# Reading a nanobody's interface with a bacterial lysozyme

The starting design is a 126-residue nanobody that rests all three of its binding loops, CDR1, CDR2 and CDR3, against a lysozyme from Pseudomonadota. The structures and binding outcomes described here come from a structure prediction model, not from experiments.

Target sequence: MKINEAGINLIKEFEGLRLTAYADVVGVLTIGYGHTGPDVKPGMVITEAQAGQLLIDDLARFENGVSGLVKVPVNANQFSALVSFSYNVGLGNLGGSTLLRLLNQSDYAGAAQQFPLWDKAGGRELPGLLRRRQAEQALFQTPVDQGVNHG

Starting design: QVQLVESGGGLVQAGGSLRLSCAVSGRTDSIIATGWFRQAPGKEREFVATIGWRSGGTLYADSVKGRFTISRDTAKNMVFLQMNSLKIEDTALYYCAVARAGRSPNYELAGWYNYWGQGTQVTVSS

The predicted pose of the binder on its target:
């Protein structure tokens, strides 16, 4: 199963876009929508299309991981919210979460209510993480429109 | 594969110092950051510090700023945590962690790190 356009756009919104390589807070070279790796060189410049492709390539591992962890039917929006969530907090955190446990018991409403609880970094609640979790929750709760489900 | 082995834990009096070491082995070519986390009994694993593997830039939890110093030796594949002015609340099992490239960094989240050691115990007594 693959992340849909709504899920990709959600990640893009919260990761932001940089077309020139920059060093982050610990000096790790980063480009595009948060892409890191040995391919990122000082002064590197990419196009928006290349940034999008790097994100798609980086998401493949999370798509596979979410597919392996989820044991119940999910629609494209639910899958995409889970991919966005795990991309940010990690597949290990999804795997051990109350969110996943409730989901795998077919408690979709209970799983949806777990997203906003993941609003902390370094033991502190961060409003930016809460906004991101709420966007993922909203996507998870959005019914799949038949005109959108051809992706 | 990457393997991590912590050492240097032990019993120390409050106000004392301790130096933790972490030996990193295996495939190290894609490592972008290494860090330390800790877990006290009954509590969640907590971020302590991280260092960019090649850059040497650092980030610390507020609770340890000014007391702890993370460093690394890329030639020896070693990560260190110098812990000074230790407090009773620093008592925990300390884990070394490594993150590989391939997604947006989130240094304070344990789930962002790909590989973990088994931990070394630090016990601070009054």
């Amino acid at each position: 199963m693959k992340i849909n356009e709504a899920g990709i756009n959600l990640i893009k919104e919260f990761e932001g876009l940089r077309l020139t390589a920059y060093a982050d807070v610990v000096g790790v070279l980063t480009i595009g929508y948060g892409h890191t790796g040995p391919d990122v060189k000082p002064g590197m410049v990419i196009t928006e299309a290349q940034a999008g492709q790097l994100l798609i390539d980086d998401l493949a591992r999370f798509e596979n991981g979410v597919s392996g962890l989820v044991k119940v039917p999910v629609n494209a929006n639910q899958f995409s919210a889970l991919v966005s969530f795990s991309y940010n907090v990690g597949l290990g955190n999804l795997g051990g979460s109350t969110l996943l446990r409730l989901l795998n018991q077919s408690d979709y409403a209970g799983a949806a209510q777990q997203f906003p609880l993941w609003d902390k970094a370094g033991g502190r609640e961060l409003p930016g993480l809460l906004r991101r979790r709420q966007a993922e929750q909203a996507l998870f709760q959005t019914p799949v429109d038949q005109g959108v489900n051809h992706g | 594969q990457v393997q991590l082995v912590e050492s240097g834990g032990g019993l120390v009096q409050a106000g004392g110092s301790l130096r933790l070491s972490c030996a990193v082995s295996g495939r190290t070519d894609s490592i972008i950051a290494t860090g330390w986390f800790r877990q006290a009994p009954g509590k969640e694993r907590e971020f302590v510090a991280t260092i960019g593997w090649r850059s040497g830039g650092t980030l610390y939890a507020d609770s340890v700023k000014g007391r702890f110093t993370i460093s690394r030796d890329t030639a020896k594949n070693m990560v260190f945590l110098q812990m000074n002015s230790l407090k009773i609340e620093d008592t925990a099992l300390y884990y070394c962690a490594v993150a590989r490239a391939g997604r947006s960094p989130n240094y304070e989240l344990a789930g962002w790190y790909n590989y973990w050691g088994q931990g070394t115990q630090v016990t601070v007594s009054s």

Residues are numbered sequentially along each chain, without an antibody numbering scheme. In CDR1, Ile32 lies against the target's Val28 and Thr36. In CDR2, Ser55 and Gly57 hydrogen-bond to the backbone of the target's Val26. CDR3 spans the site: its Gly102 bonds to Thr36, Arg103 lies along Phe62 and Tyr87, Ser104 bonds to Glu15, Tyr107 bonds to Asp24, and Leu109 rests on Val89.

Each variant is made from, and compared with, the best design so far, called the template. Edits always refer to the nanobody.

## Around the target's Val26

Problem: What happens when L59M puts a more flexible hydrophobic side chain in CDR2?

Solution: Predicted binding is essentially unchanged, and the template stays. Leu59 only grazes the target's Val26, whereas methionine settles against Val25. Elsewhere, the binder's Glu108 gains a backbone hydrogen bond with the target's Gly122. New contacts evidently do not guarantee a better design.

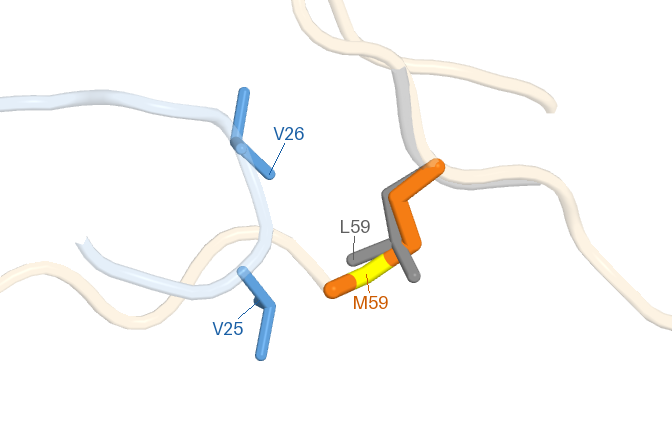
The L59M edit beside Val25 and Val26, with the old side chain gray, the new one orange and the target's residues blue. Dashes in these pictures mark polar contacts in a single prediction; some don't hold up in repeat predictions, and the text doesn't count them.

Problem: How does G52V, which adds a branched side chain to CDR2, fare?

Solution: It is predicted to impair binding severely and is dropped. Gly52 makes only glancing contact with the target's Val26 and Val28, and with valine the model finds no reliable placement for the nanobody. There may be no room for a side chain here, or the loop may need glycine's backbone freedom.

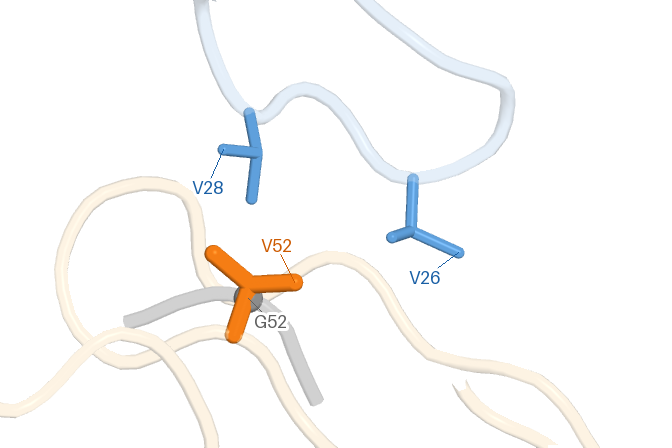
The G52V edit near the target's Val26 and Val28.

Problem: What does Y107L, replacing an aromatic ring in CDR3 with an aliphatic chain, do?

Solution: This variant underperforms in silico, so Tyr107 remains. Tyrosine hydrogen-bonds to the target's Asp24 while covering Asp24, Val25 and Val26. With leucine, the arrangement of the complex becomes uncertain. Leucine has neither the hydroxyl nor the broad ring, and either loss could matter.

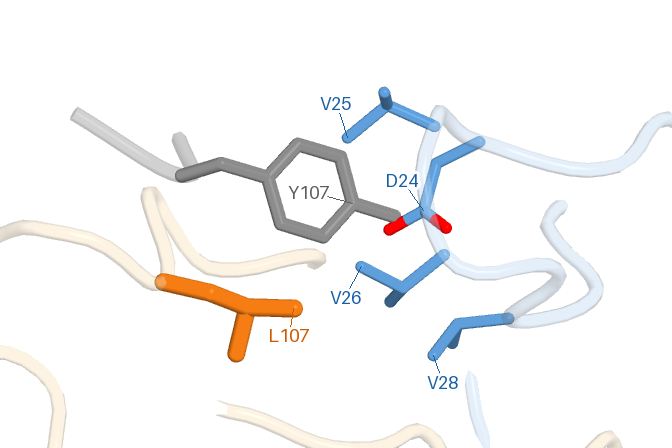
The Y107L edit beside the target's Asp24, Val25, Val26 and Val28.

## Between the target's Thr36 and Tyr87

Problem: What follows from R103E, a charge reversal in CDR3?

Solution: Predicted binding stays about level, and the template is kept. Arg103 sits near the target's like-charged Arg61, lies against Phe62 and Tyr87, and hydrogen-bonds to Thr36 and the Tyr87 backbone. Glutamate removes the charge conflict but keeps only the Phe62 contact. The binder's Trp112 meanwhile meets the target's Tyr87, Asn88 and Val89, while Ile32 loses touch with Val28. The gains and losses may simply cancel.

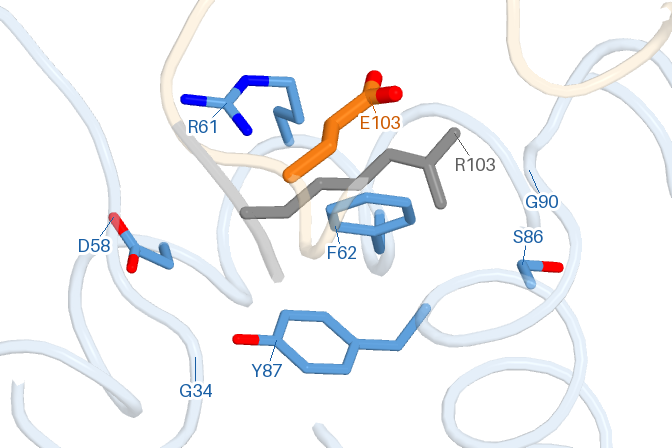
The R103E edit among target residues including Arg61, Phe62 and Tyr87.

Problem: How does the design respond when A101G removes a methyl group from CDR3?

Solution: The edit is predicted to boost binding, and this variant becomes the template. Ala101 presses on the target's Gly37, while glycine merely skims Thr36, Gly37 and Arg61. Farther along the loop, Tyr107 gains contact with the target's Val28. Less bulk or more flexibility at position 101 may let CDR3 seat itself better.

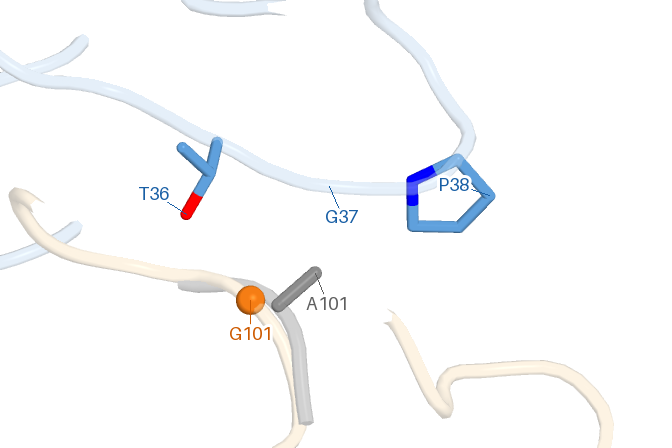
The A101G edit beside the target's Thr36, Gly37 and Pro38.

Problem: What is the combined effect of I32L in CDR1 with E108L and A110P in CDR3?

Solution: The variant is a poorer predicted binder and is set aside. Leu32 keeps isoleucine's contacts with the target's Val28 and Thr36 and adds Gly37. Glu108, which in this template lies against the target's Gly122 and bonds to its backbone, gives way to a leucine resting on Ala121. Pro110 brushes the target's Asn93, where alanine had no lasting contact, and Ser104 gains contact with Tyr87. The lost hydrogen bond or proline's stiffness could be costly, but no single edit can be blamed from this variant.

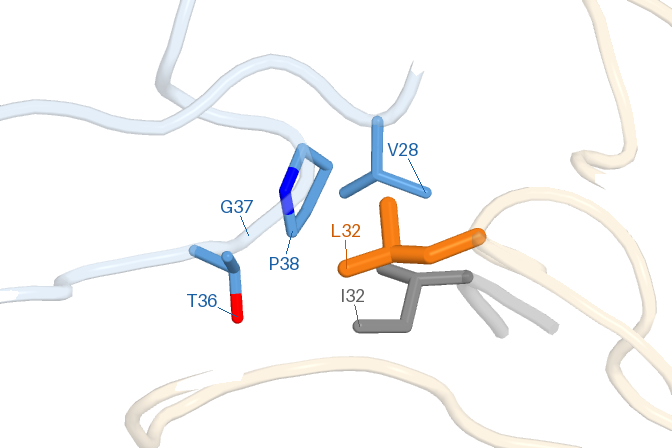
The I32L edit near the target's Val28, Thr36, Gly37 and Pro38.

Problem: And what does I32L do by itself?

Solution: It is predicted to diminish binding, so Ile32 stays. Here leucine touches the target's Val28 but no longer Thr36. CDR3 loosens too: Gly102 loses its backbone-to-backbone bond with Thr36, Arg103 its bond to the Tyr87 backbone, and Ser104 its snug fit against Gly34. In this template, isoleucine's branching may help support the neighbouring loop.

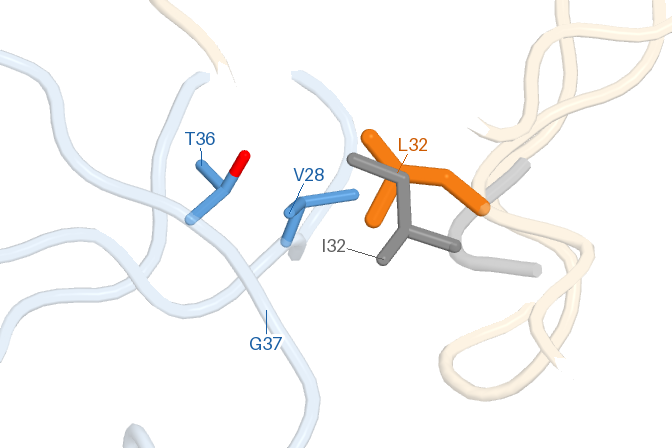
The I32L edit beside the target's Val28, Thr36 and Gly37.

Problem: How does R103L, placing an uncharged hydrophobic residue in CDR3, compare?

Solution: It underperforms in silico and is not kept. In this template, Arg103 hydrogen-bonds to the target's Thr36 and to the backbone of Tyr87 and Asn88, and lies against Phe62 and Tyr87. Leucine retains only the Tyr87 contact, and Ser104 slips away from the target's Gly34. Glutamate also gave up hydrogen bonds, at no overall cost, so their loss alone does not explain the result.

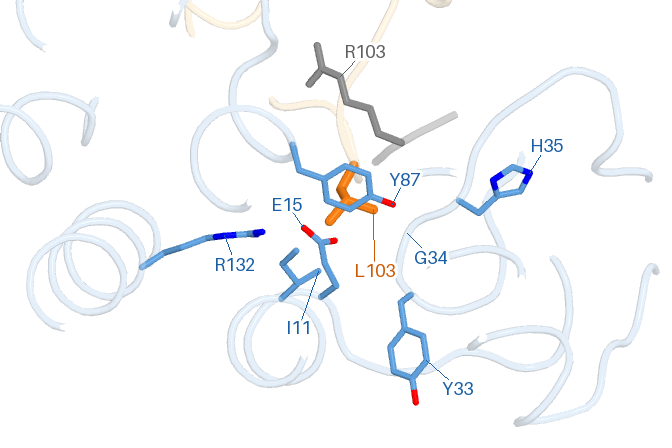
The R103L edit among target residues including Glu15, Gly34 and Tyr87.

Problem: What happens when G101S introduces a small polar side chain into CDR3?

Solution: Serine is predicted to impair binding, so Gly101 is retained. Where glycine only skims the surface, serine leans on the target's Gly37, as alanine did, and Tyr107 loses its contact with Val28. Both comparisons suggest that even a small side chain here nudges the loop out of its preferred position.

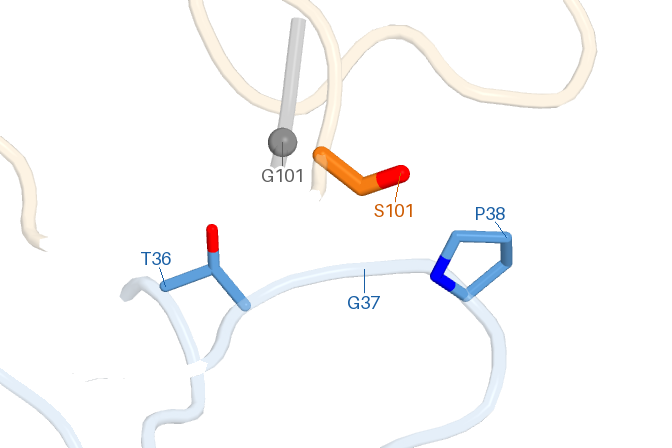
The G101S edit beside the target's Thr36, Gly37 and Pro38.

## The flanks at the target's Val28 and Asn88

Problem: What comes of combining G52D in CDR2 with N106Q and Y107W in CDR3?

Solution: The result is a far poorer predicted binder, and the template stands. Beforehand, Gly52 lies close to the target's Val26 and Val28, Asn106 grazes Asn88, and Tyr107 bonds to Asp24 while covering Val26 and Val28. The variant yields no dependable complex. All three edits add bulk, and aspartate brings a charge toward hydrophobic valines, but their effects cannot be separated.

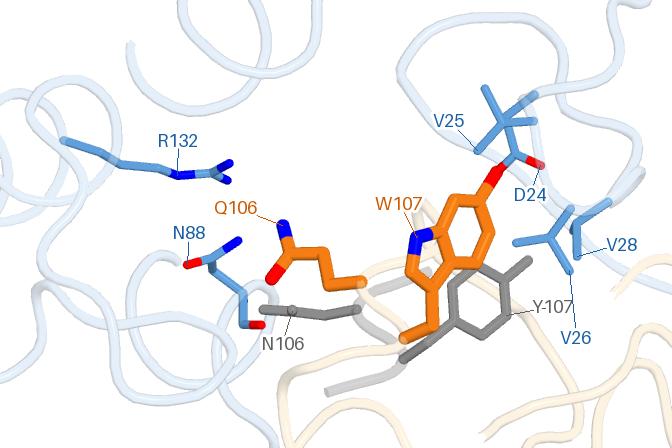
The Y107W and N106Q edits among target residues including Asp24, Val26, Val28 and Asn88.

Problem: How does W112H, a smaller and more polar ring late in CDR3, perform?

Solution: It outperforms the template in silico and replaces it, so Gly101 and His112 both go forward. Tryptophan makes only slight contact with the target's Val89. Histidine fits against Val89 and hydrogen-bonds to the Asn88 backbone, suggesting that this spot suits a compact ring with a hydrogen-bond donor. The binder's Arg103 also leaves the target's Arg61 and forms a salt bridge with Glu15. That rearrangement may contribute, although Arg103 loses its bond to Thr36 and Ser104 its bond to Glu15.

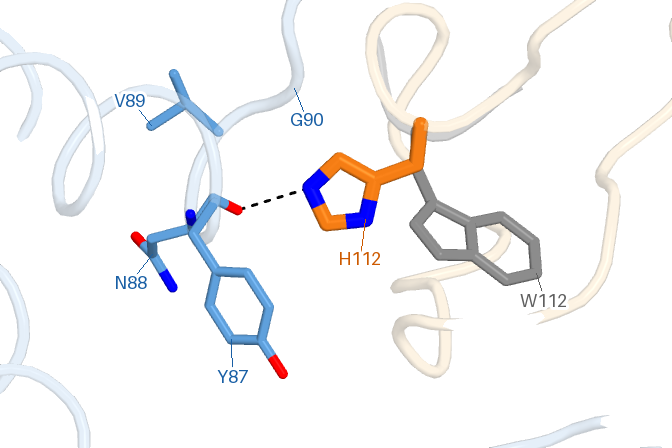
The W112H edit beside the target's Tyr87, Asn88, Val89 and Gly90.

Problem: What do T50K and G52A in CDR2 do together with G111D in CDR3?

Solution: They are predicted to diminish binding sharply, and none is kept. Thr50 and Gly52 lightly touch the target's Val26, Gly52 also borders Val28, and Gly111 runs along the stretch from Val89 to Asn93. After the edits, the model cannot place the nanobody with confidence. Crowding or poorly accommodated charges are plausible causes. Position 52 is again suspect, though only valine has been tested there alone.

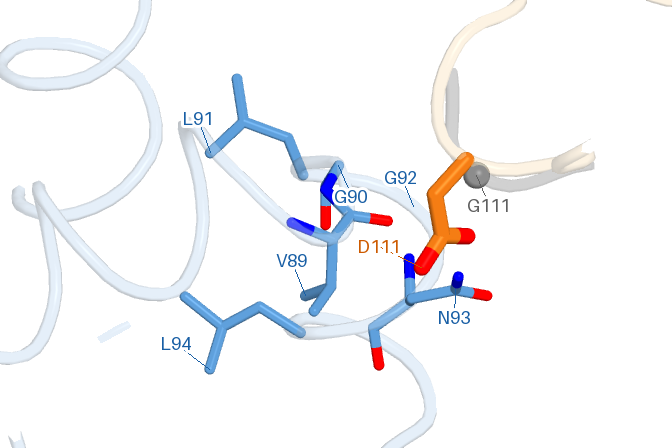
The G111D edit, laid onto the template's pose, beside the target's stretch from Val89 to Leu94.

## Around the target's Asp24

Problem: How does the design fare with I32L in CDR1, T58I in CDR2 and Y107D in CDR3?

Solution: It underperforms badly in silico, leaving the template unchanged. In the template, Ile32 meets the target's Val28 and Thr36, Thr58 brushes Val25 and Val26, and Tyr107 covers those two valines and bonds to Asp24. No trustworthy pose emerges for the variant. An aspartate facing Asp24 could be repelled, but the other edits may share responsibility.

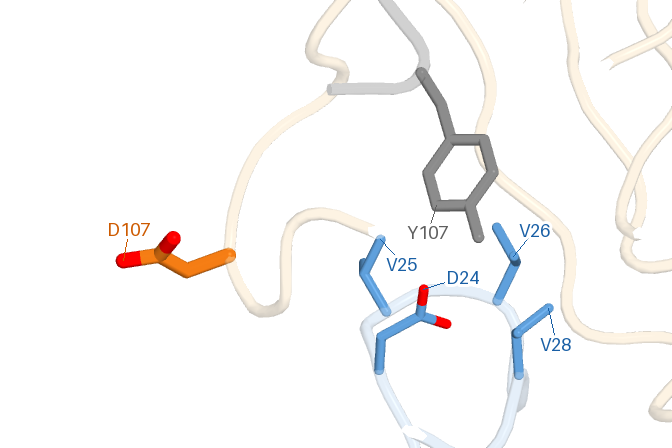
The Y107D edit, laid onto the template's pose, near the target's Asp24, Val25, Val26 and Val28.

Problem: What does Y107N, a small neutral amide in CDR3, do alone?

Solution: It is predicted to impair binding greatly and is not adopted. Asparagine preserves the hydrogen bond to the target's Asp24 but gives up the ring's contacts with Asp24, Val25 and Val26. The binder's Gly57 also loses its bond to Val26, Gly102 a bond to Thr36, and Ser104 its contact with Gly34. In this pose, the hydrogen bond apparently cannot stand in for the ring.

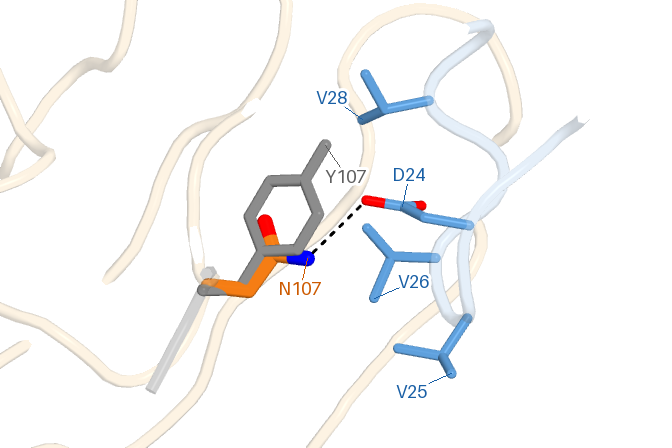
The Y107N edit beside the target's Asp24, Val25, Val26 and Val28.

Problem: What happens when I32L in CDR1 is combined with R103A and Y107N in CDR3?

Solution: The combination is predicted to improve binding greatly and becomes the template. Leu32 adds the target's Gly37 to the Val28 and Thr36 contacts. Ala103 gives up arginine's salt bridge with Glu15 and its hold on Phe62 and Tyr87, touching the surface only lightly. Asn107 keeps just the bond to Asp24.

The nanobody also shifts. Its Ser30 reaches the target's Pro38, while in the framework Glu44 meets Trp118 and Asp62 forms a salt bridge with Arg124. In exchange, Ser55 leaves the target's Gly27, Gly57 loses its bond to Val26, and Gly102 loses a bond to Thr36. Smaller side chains at 103 and 107 may permit this new seating. I32L and Y107N each lowered predicted binding alone, and R103A is never tested alone, so the credit belongs to the combination.

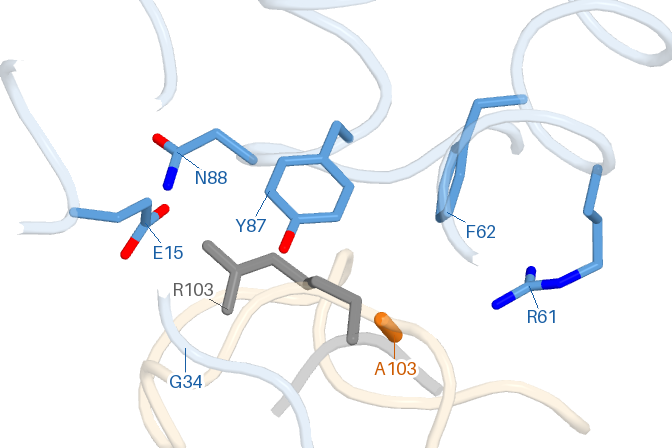
The R103A edit among the target's Glu15, Gly34, Arg61, Phe62, Tyr87 and Asn88.

## The whole interface

This last template is the best design overall. It carries I32L, A101G, R103A, Y107N and W112H, has a confidently modelled interface, and is a far better predicted binder than the starting design.

Final design: QVQLVESGGGLVQAGGSLRLSCAVSGRTDSILATGWFRQAPGKEREFVATIGWRSGGTLYADSVKGRFTISRDTAKNMVFLQMNSLKIEDTALYYCAVARGGASPNNELAGHYNYWGQGTQVTVSS

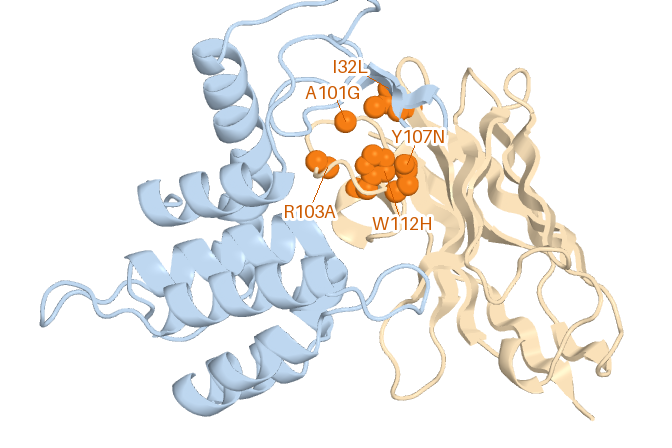
The final complex, with the target pale blue, the binder pale orange and side chains that differ from the start shown as orange spheres.

The predictions favor a CDR3 anchored largely through the target's backbone. The binder's Gly102 bonds to Thr36, Ser104 to Tyr87 and Gly111 to Asn88, while Ser55 in CDR2 holds Val26. Nonpolar side chains fill in around these bonds: Leu32 against Val28, Thr36 and Gly37, Pro105 against Glu15 and Gly34, and Leu109 against Asn88, Ala121 and Leu129. Acidic side chains at 62 and 108 pair with the target's Arg124, and the framework's Glu44, Phe47 and Ala61 extend the interface over Trp118 and Gly122.

The predictions also favor glycine at 52 and 101, and histidine over tryptophan at 112, although histidine's direct contacts are seen before the shift and are not prominent in the final pose. Position 107 offers the target's Asp24 a neutral hydrogen-bond partner: tyrosine in the original pose, or asparagine when accompanied by Leu32 and Ala103. The changes to avoid are added bulk at 52 or 101, leucine at 103, and isolated replacement of Ile32 with leucine or of Tyr107 with a smaller residue.